# Shaping an antibody around a bacterial DUF2007 domain

The most distinctive residue of this site is a loop threonine leading into a short β-strand, with hydrophobic helical surfaces nearby. It belongs to the target, a bacterial DUF2007 domain-containing protein, and the binder was an antibody Fv. All structures and outcomes here were computed, with predicted complexes judged at their interface, and none was measured.

Target sequence: MSTQRYLFLMKGTLVLAQPLAAPETGELLASLLQQGFVVGPLQVWAGSAEQALACYERAAQQQAFADALQGAEPELAGVSA

Starting binder: VH: EVQLQQSGAELVKPGASVKLSCTASGFTFTSYRMHWVKQRPEQGLEWIGRIDPKDGDTKYDPKFQGKATITADTSSNSAYLQLSSLTSEDTAVYYCSRESLVGALDYWGQGTLVTVSA VL: DIQMTQSPSSLSASLGGKVTITCKASQDIFKALAWYQHKPGKGPRLLIHYASMLQPGIPSRFSGSGSGRDYSFSISNLEPEDIATYYCLQIFDGYTFGGGTKLEIK

This is the structural model for those sequences.
Amino acid sequence: MSTQRYLFLMKGTLVLAQPLAAPETGELLASLLQQGFVVGPLQVWAGSAEQALACYERAAQQQAFADALQGAEPELAGVSA
Amino acid sequence: EVQLQQSGAELVKPGASVKLSCTASGFTFTSYRMHWVKQRPEQGLEWIGRIDPKDGDTKYDPKFQGKATITADTSSNSAYLQLSSLTSEDTAVYYCSRESLVGALDYWGQGTLVTVSA
Amino acid sequence: DIQMTQSPSSLSASLGGKVTITCKASQDIFKALAWYQHKPGKGPRLLIHYASMLQPGIPSRFSGSGSGRDYSFSISNLEPEDIATYYCLQIFDGYTFGGGTKLEIK
Repeated sequence: MSTQRYLFLMKGTLVLAQPLAAPETGELLASLLQQGFVVGPLQVWAGSAEQALACYERAAQQQAFADALQGAEPELAGVSA
Repeated sequence: EVQLQQSGAELVKPGASVKLSCTASGFTFTSYRMHWVKQRPEQGLEWIGRIDPKDGDTKYDPKFQGKATITADTSSNSAYLQLSSLTSEDTAVYYCSRESLVGALDYWGQGTLVTVSA
Repeated sequence: DIQMTQSPSSLSASLGGKVTITCKASQDIFKALAWYQHKPGKGPRLLIHYASMLQPGIPSRFSGSGSGRDYSFSISNLEPEDIATYYCLQIFDGYTFGGGTKLEIK
């Protein structure tokens, strides 16, 4: 299983995983940015978009637990798949 | 373990209001948005709306504007659905669900039957 | 306002067989689509998120695919517990369920 770098596009809680090197990524980014998505700060190496998204969710859950214990707002930590 | 426990069945008269509850456990309530979904007998699922418990922000499907009011109480880890001016069209099972941090409705309550009968 | 057209509305299949259900969105939803199983007396169960991501604990005989506006969900090696109604849900902009597909095993 080969790995690729994935970036995340976010709008509210909706998170989409997109391989950075895919030929269609530029057009997809342009379309999604026009629809109010932002590019998230996290990038991960993963074998699939599904794996990348699972990695993102695990990191977000860990940050949410930490923030609830300390009262701080959530901030996503970097994670690799 | 994530659990969503819903209040018991309701038998109500037309024109009345009802308030359903959904109590969460096993996760940080203020970190996850909560949703309500309607299922009429022999009909499909319909999304009603959702609330962010952190700040009380809500959104509704236009079909439920004025019918449904969603609230949350962070001290009891509970979300609520109030239905007003009940008619026979409101007879349904109502589900609460949690929105994951990637946008999925990943955990669901057992449902609450509301029966509107004269 | 995104509309979801799910087909077929009902189907009947044999044990051990395979069925496929489709959902078509009124616009590109960029794989922001989930599939649910709903049995009477229980809450819906998330099977697949992000068009193809199988959720933990869900058997691999369930699968999903698609992009753009067109999405498919399949169950292979049908078992008696698969008798249920299945729904797609788009989450790209708001939340819209497909009309549902009632699966019966003959």

Numbering runs sequentially along each chain, without an antibody numbering scheme. The threonine is target Thr13, and in the starting model it hydrogen-bonded to VH Arg33, Glu99 and the backbone of Gly103. Each variant was built on the running best and compared with it.

## The target strand and its flanks

With VH Lys54→Asn + VL Ala32→Gln + VL Ser52→Glu + VL Met53→Thr, the binder was expected to bind far less tightly. No reliable complex emerged, so any explanation rests on the old contacts. VL Ala32 had fitted against target Leu14, where glutamine may have lacked room. VL Ser52 had hydrogen-bonded to target Glu50, which a glutamate could repel.

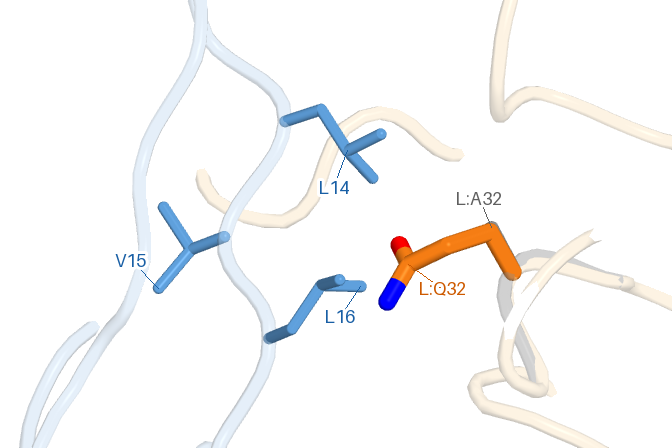
VL Ala32→Gln is overlaid on the earlier pose near target Leu14, Val15 and Leu16, with the old side chain gray, the new one orange and the target blue. The close-ups each come from a single predicted structure, whose polar contacts are dashed; the text follows the consensus of the predictions, so the two can differ.

For VH Tyr32→Thr + VH Leu101→Thr + VL Ala32→Trp + VL Met53→Tyr, predicted affinity showed a steep decline from the running best. The model could not place this variant convincingly. Threonine offered less hydrophobic surface than VH Leu101 had laid against target Ala60 and Gln61, while tryptophan may have crowded target Leu14.

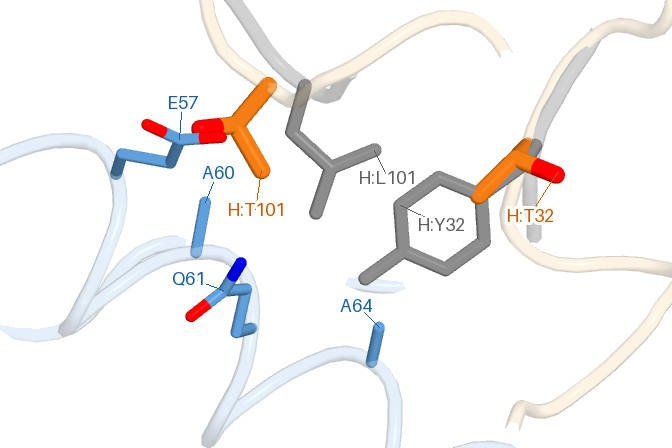
VH Leu101→Thr and Tyr32→Thr are overlaid on the earlier pose near target Glu57, Ala60, Gln61 and Ala64.

The bottom line on VH Gly103→Arg + VL Tyr50→Asp + VL Ser52→Lys + VL Phe92→Asp was much poorer predicted binding, with no dependable pose. VL Tyr50 had covered target Leu16 and Leu53 and hydrogen-bonded to the Ala17 backbone. VL Phe92 had rested on target Leu32, Gln35 and Phe37. Aspartate probably suited neither patch, since burying a charge costs it its surrounding water.

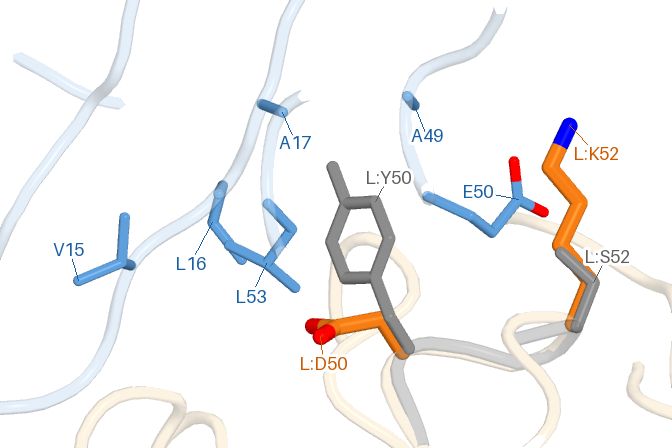
VL Tyr50→Asp and Ser52→Lys are overlaid on the earlier pose near target Leu16, Ala17, Glu50 and Leu53.

## The pocket between strand and helix

Should the binder carry VH Lys54→Val + VH Val102→His + VL Gln27→Tyr, its affinity was predicted to fall sharply. The bound arrangement became uncertain. VH Lys54 and VL Gln27 had only grazed the target, whereas VH Val102 had nestled among target Val15, Leu53, Tyr56 and Glu57. A polar ring in that largely hydrophobic pocket was the likeliest problem.

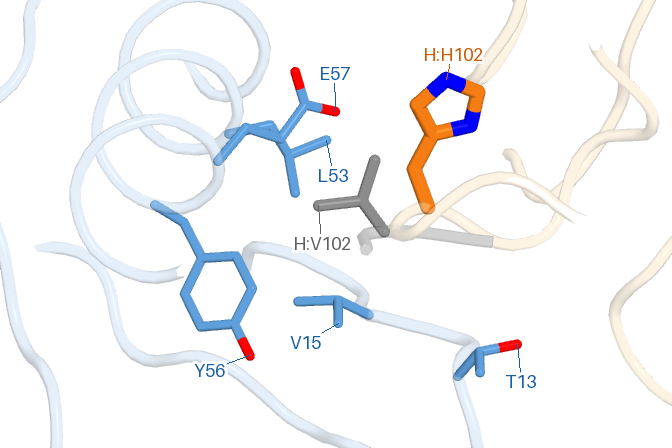
VH Val102→His is shown among target Val15, Leu53, Tyr56 and Glu57.

Upon VH Leu101→His + VH Val102→Lys + VL His49→Arg + VL Met53→Ile, the complex was predicted to form much less readily. No trustworthy structure resulted. Lysine might have reached target Glu57, but the adjoining aliphatic residues at the tip of CDR-H3 had both become polar, plausibly sacrificing their hydrophobic fit.

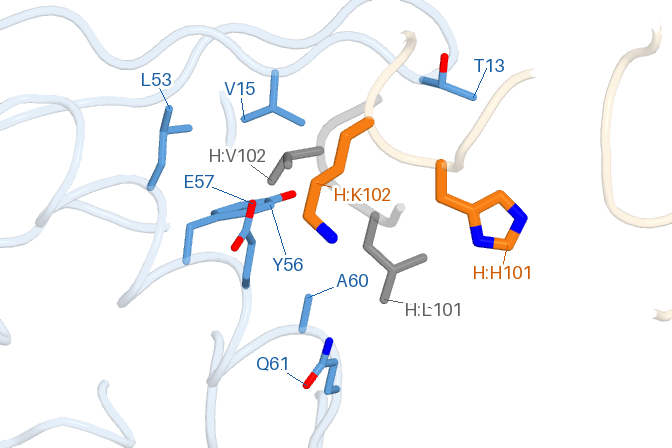
VH Val102→Lys and Leu101→His are shown with target Val15, Tyr56, Glu57, Ala60 and Gln61.

## The helical patch opposite CDR-L1

The VH Ser31→Tyr + VH Ser100→Ile + VL Phe30→Val variant was modelled to engage the target far less strongly than the running best did. Its placement was unresolved. VL Phe30 had spanned target Leu28 and Leu32, a reach that valine probably lacked. Both serines had lain at the edge of contact, so their bulkier replacements may also have interfered.

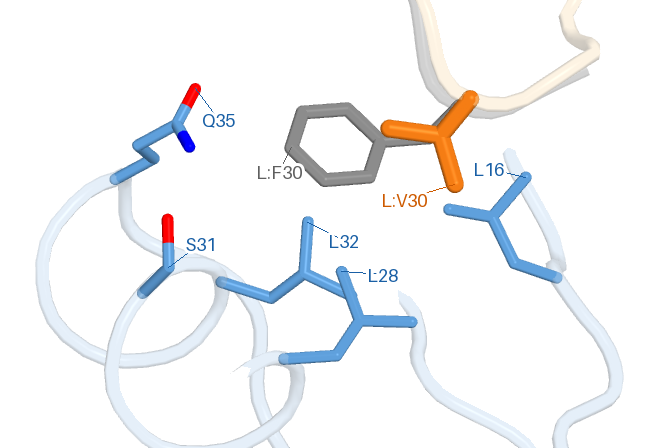
VL Phe30→Val is shown beside target Leu28, Ser31, Leu32 and Gln35.

With VH Arg33→Asn + VH Val102→Asp + VL Phe30→Tyr, the binder was expected to bind much less tightly. Again no credible complex appeared. Aspartate brought a negative charge to the pocket bordered by target Glu57, and the arginine that had hydrogen-bonded to target Thr13 was gone. These changes obscured any effect of the added hydroxyl at VL 30.

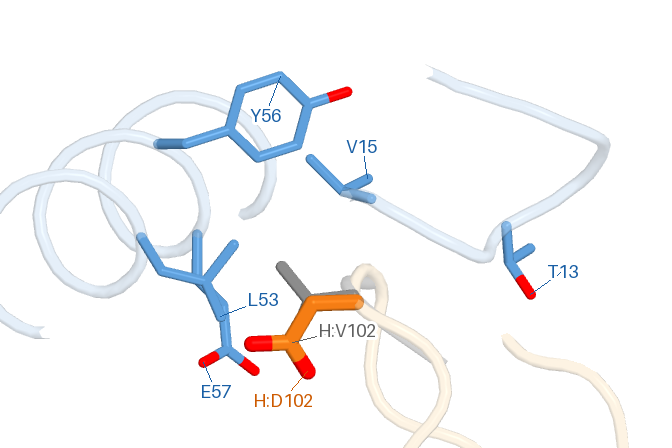
VH Val102→Asp is overlaid on the earlier pose near target Val15, Leu53, Tyr56 and Glu57.

For VH Lys54→Pro + VL Phe30→Leu + VL Met53→Asp, computed affinity dropped far below the running best, without a settled pose. Leucine kept VL 30 hydrophobic but gave up the flat ring. Aspartate replaced a methionine that had touched target Glu50 and Ala54, inviting charge repulsion, and proline may have distorted CDR-H2.

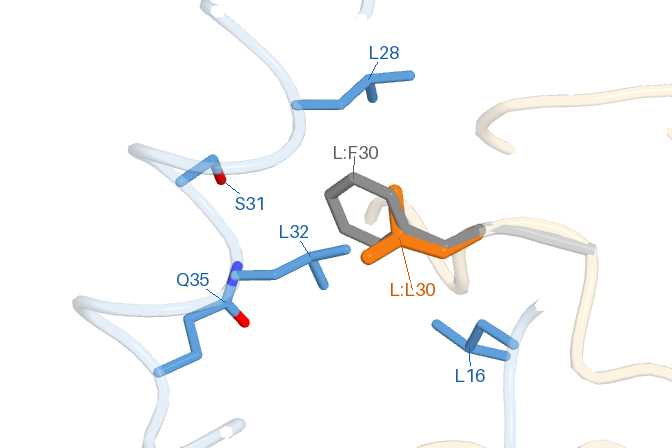
VL Phe30→Leu is overlaid on the earlier pose near target Leu28, Leu32 and Gln35.

## Target Thr13 and Val15

The verdict on VH Leu101→Val + VH Val102→Ser + VL Lys31→Phe + VL Tyr95→Pro was far weaker predicted binding. The model found no firm binding mode. Neither VL residue had made steady contact, so the shrinking of both CDR-H3 side chains, against the target helix and beside target Val15, offered the more direct explanation.

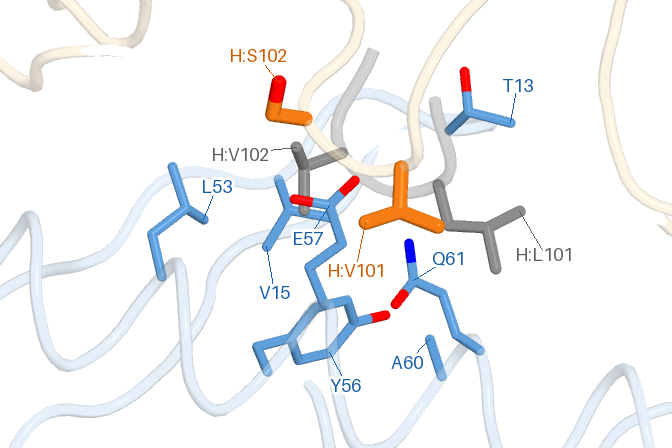
VH Leu101→Val and Val102→Ser are overlaid on the earlier pose near target Val15, Tyr56, Ala60 and Gln61.

Should the binder carry VH Arg33→Gln + VH Glu99→Val + VH Val102→Ile + VL Met53→Ile, its affinity was predicted to rise greatly. This variant replaced the starting design as the running best. VH Gln33 and Val99 lay against target Thr13 without the hydrogen bonds their charged predecessors had made. VH Ile102 contacted target Val15, Tyr56 and Glu57 and added a backbone-to-backbone hydrogen bond with Val15. VL Ile53 stayed against target Glu50. Elsewhere, VL Asp93 gained a salt bridge to target Lys11, and VL Tyr95 a hydrogen bond to target Thr13.

Uncharged packing around the threonine and closer backbone pairing plausibly helped, but no mutation was isolated. VL Met53→Ile had also appeared in a much poorer variant, which showed how strongly accompanying mutations could matter.

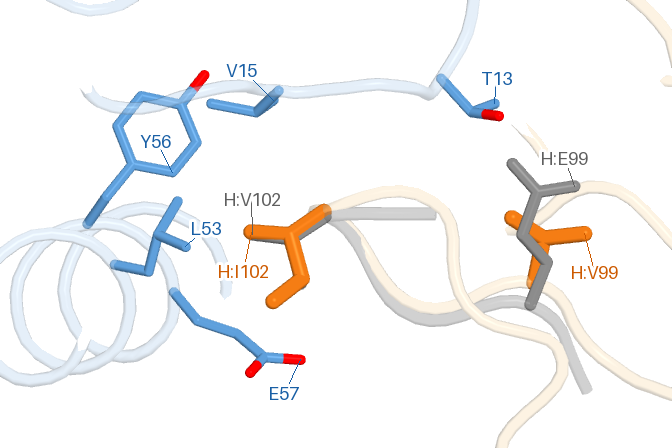
VH Val102→Ile and Glu99→Val are shown with target Thr13, Val15, Tyr56 and Glu57.

Upon VH Gly103→Asn + VL Ile53→Asn + VL Phe92→Ile, the complex was predicted to form far less readily. No well-defined pose remained. VH Gly103 had paired its backbone with that of target Thr13, a close approach that a side chain could obstruct. VL 92 also lost the ring that had contacted target Leu32, Gln35 and Phe37.

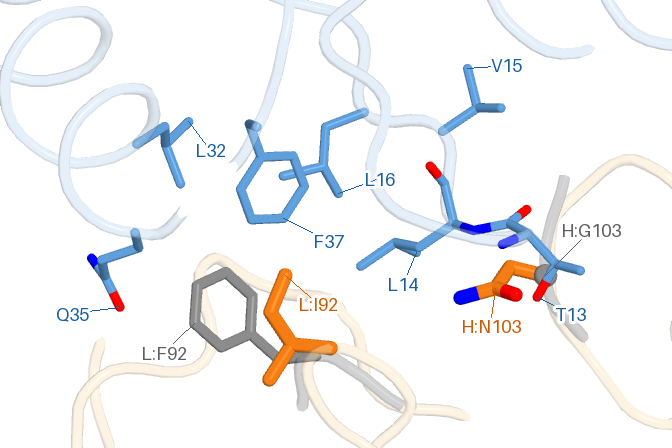
VL Phe92→Ile and VH Gly103→Asn are overlaid on the earlier pose near target Thr13, Leu32, Gln35 and Phe37.

## The helical face from target Glu57 to Ala68

The VH Thr28→Ile + VH Ser31→Ala + VL Tyr95→Phe variant was modelled to engage the target more strongly than the running best did, and it was carried forward. VH Thr28 had by then only brushed target Ala68, whereas isoleucine settled against both Phe65 and Ala68. VH Ala31, like the serine, just skimmed target Ala64. VL Phe95 gave up the hydrogen bond to target Thr13, so the added hydrophobic contact may have outweighed that loss.

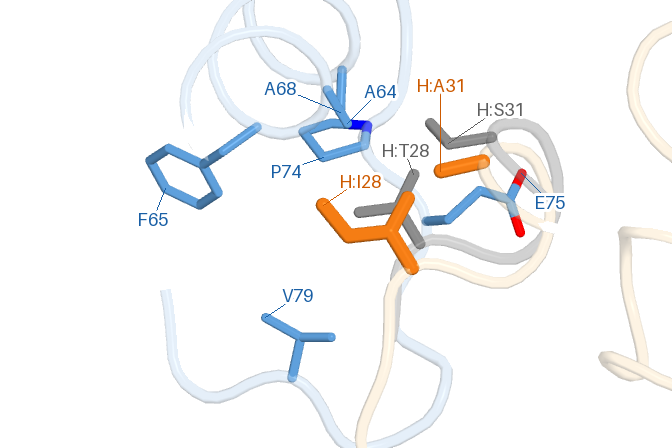
VH Thr28→Ile and Ser31→Ala are shown with target Ala64, Phe65 and Ala68.

With VH Leu101→Tyr + VH Ile102→Arg + VH Ala104→Val + VL Gln55→Arg, the binder was expected to bind less tightly. VH Arg102 formed a salt bridge with target Glu57 and still touched Leu53, but lost contact with Val15 and Tyr56, including the backbone hydrogen bond. VH Tyr101 added contact with target Glu57, while the other mutated residues stayed clear of the target. The bridge from VL Asp93 to target Lys11 disappeared. The new ion pair apparently could not make up for these losses.

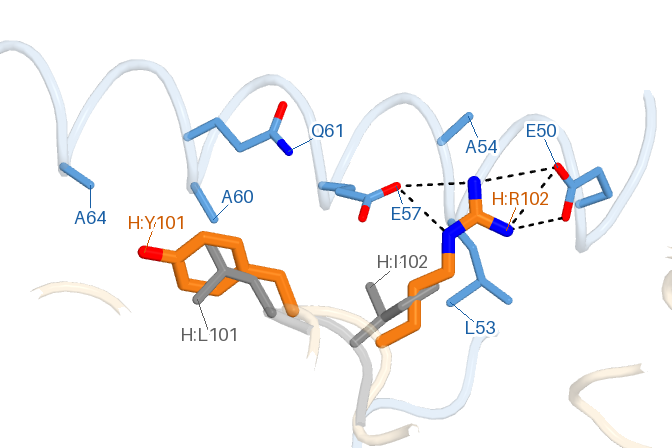
VH Ile102→Arg and Leu101→Tyr are shown with target Leu53, Glu57, Ala60 and Gln61.

For VH Tyr32→His + VH Leu101→Phe + VH Ala104→Val, predicted affinity improved, making this the new running best. VH Phe101 kept the contacts with target Ala60 and Gln61 and extended to Ala64, which VH Ile28 now reached too. Alanines leave a helix surface low and nonpolar, which suits a flat ring. VH Asp106 also no longer sat close to the like-charged target Glu57. VH His32 and Val104 made no steady contact, though they may have acted indirectly.

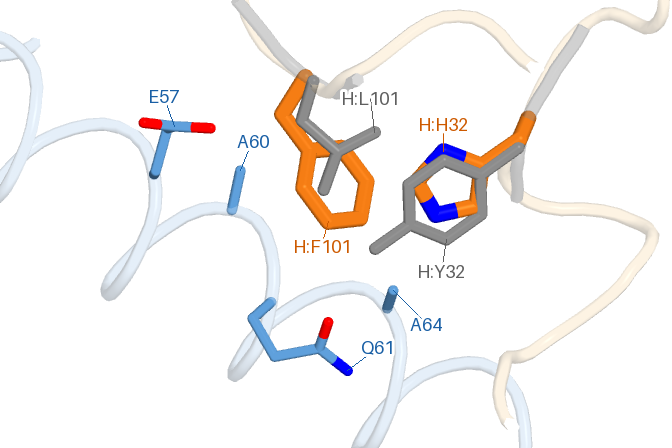
VH Leu101→Phe and Tyr32→His are shown with target Glu57, Ala60, Gln61 and Ala64.

## Target Leu14 and the surrounding rim

The bottom line on VH Val104→Thr + VL Ser52→Asp + VL Ile91→Val was essentially unchanged predicted binding, and the running best stood. VL Val91 only grazed target Leu14, which isoleucine had met more fully, at little apparent cost. The other positions made no steady contact before or after, as VL Ser52 had already lost its hydrogen bond to target Glu50.

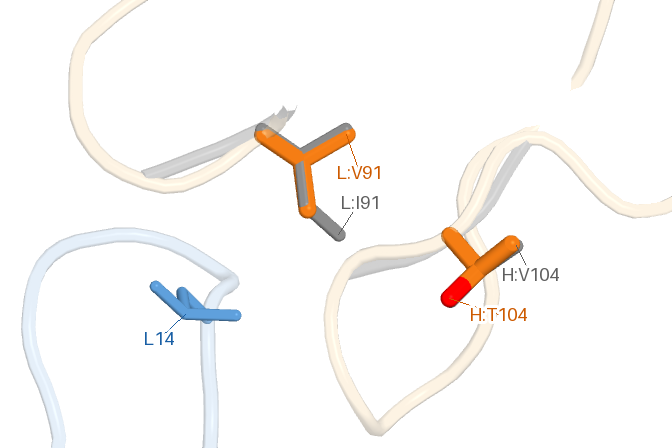
VL Ile91→Val and VH Val104→Thr are shown with target Leu14.

Should the binder carry VL Tyr50→Trp + VL Ile91→Met + VL Phe92→Val, its affinity was predicted to fall. VL Trp50 touched target Ala49 and Leu53 but lost Leu16 and the hydrogen bond to the Ala17 backbone. VL Met91 made only slight contact with target Leu14. VL Val92 kept target Phe37 and gained a backbone hydrogen bond to Lys11, but left Leu32 and Gln35. Although VL Phe30 picked up target Gln35, VH Ile102 lost target Tyr56. Hydrophobicity alone seemed insufficient without the matching shapes.

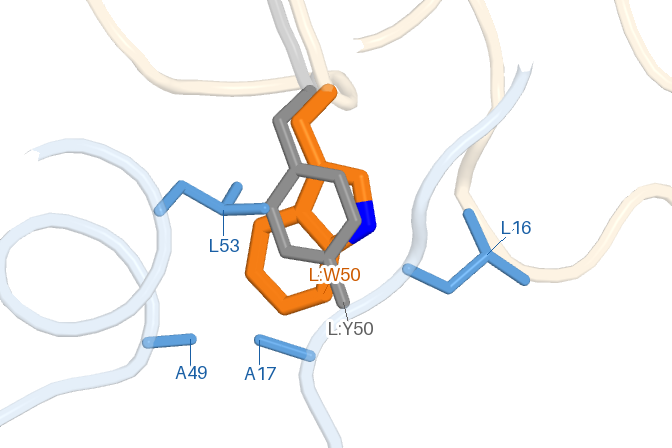
VL Tyr50→Trp is shown with target Leu16, Ala17, Ala49 and Leu53.

Upon VH Ile28→Leu + VH Ser100→Leu + VH Gly103→Arg + VL Ile91→Glu, the complex was predicted to form much less readily. The variant could not be positioned with any certainty. Arginine may have disrupted the backbone pairing with target Thr13, and glutamate put a charge beside target Leu14. Either could have masked the subtler change at VH 28.

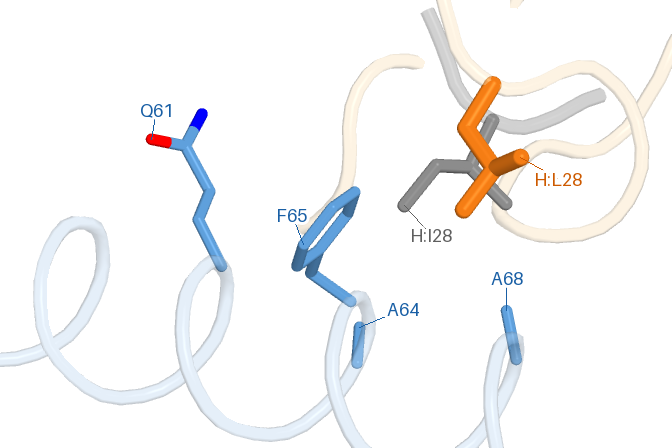
VH Ile28→Leu is shown with target Ala64, Phe65 and Ala68.

The VH Ala31→Phe + VH Gly103→Ser + VL Ala32→Lys + VL Ile53→Asn variant was modelled to engage the target far less strongly than the running best did. It yielded no stable pose. Small residues beside target Ala64, Thr13 and Leu14 had all been enlarged, so crowding was a reasonable inference.

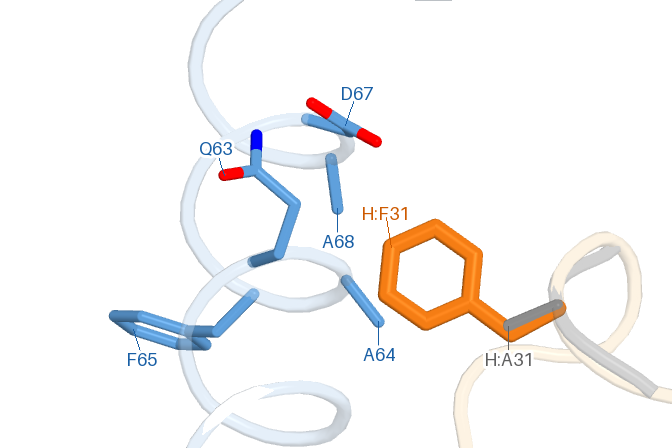
VH Ala31→Phe is overlaid on the earlier pose near target Ala64, Phe65 and Ala68.

## What this target wants from a binder

The overall best design combined VH Thr28→Ile + Ser31→Ala + Tyr32→His + Arg33→Gln + Glu99→Val + Leu101→Phe + Val102→Ile + Ala104→Val with VL Met53→Ile + Tyr95→Phe. Its predicted binding was far better than that of the starting design, and its interface was modelled with confidence.

Final binder: VH: EVQLQQSGAELVKPGASVKLSCTASGFIFTAHQMHWVKQRPEQGLEWIGRIDPKDGDTKYDPKFQGKATITADTSSNSAYLQLSSLTSEDTAVYYCSRVSFIGVLDYWGQGTLVTVSA VL: DIQMTQSPSSLSASLGGKVTITCKASQDIFKALAWYQHKPGKGPRLLIHYASILQPGIPSRFSGSGSGRDYSFSISNLEPEDIATYYCLQIFDGFTFGGGTKLEIK

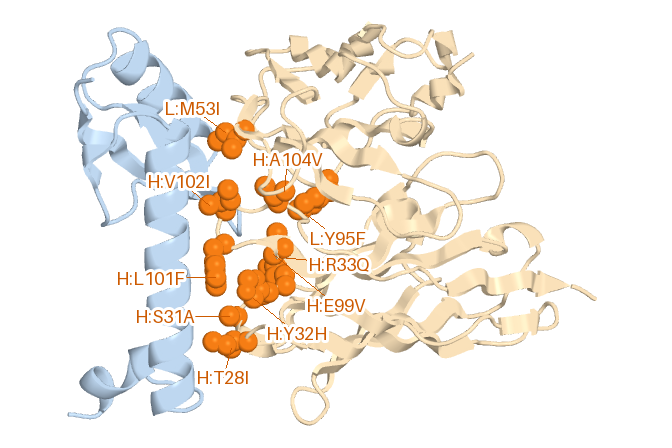
The whole final complex is shown with the target pale blue, the binder pale orange and the side chains that differ from the start as orange spheres.

Because mutations always came in groups, these preferences remain inferences. The predictions favored a CDR-H3 that paired its backbone with target Thr13 and Val15, using glycine at VH 103 and a branched aliphatic residue, preferably isoleucine, at VH 102. Uncharged VH Gln33 and Val99 flanked the threonine, while VH Phe101 and Ile28 covered the target helix from Ala60 to Ala68.

On VL, the predictions favored keeping Phe30 against target Leu28 and Leu32, Phe92 against target Leu32, Gln35 and Phe37, and Tyr50 against target Leu16, Ala17 and Leu53. Target Leu14 suited a small VL Ala32 with isoleucine or valine at VL 91, and VL Ile53 lay against target Glu50.

The predictions disfavored variants with a side chain at VH 103, added bulk at VL 32, substitutes for those VL aromatics, or polar and charged residues at VH 102, even one that formed a salt bridge. Overall, they favored closely fitted hydrophobic side chains around a core of backbone hydrogen bonds.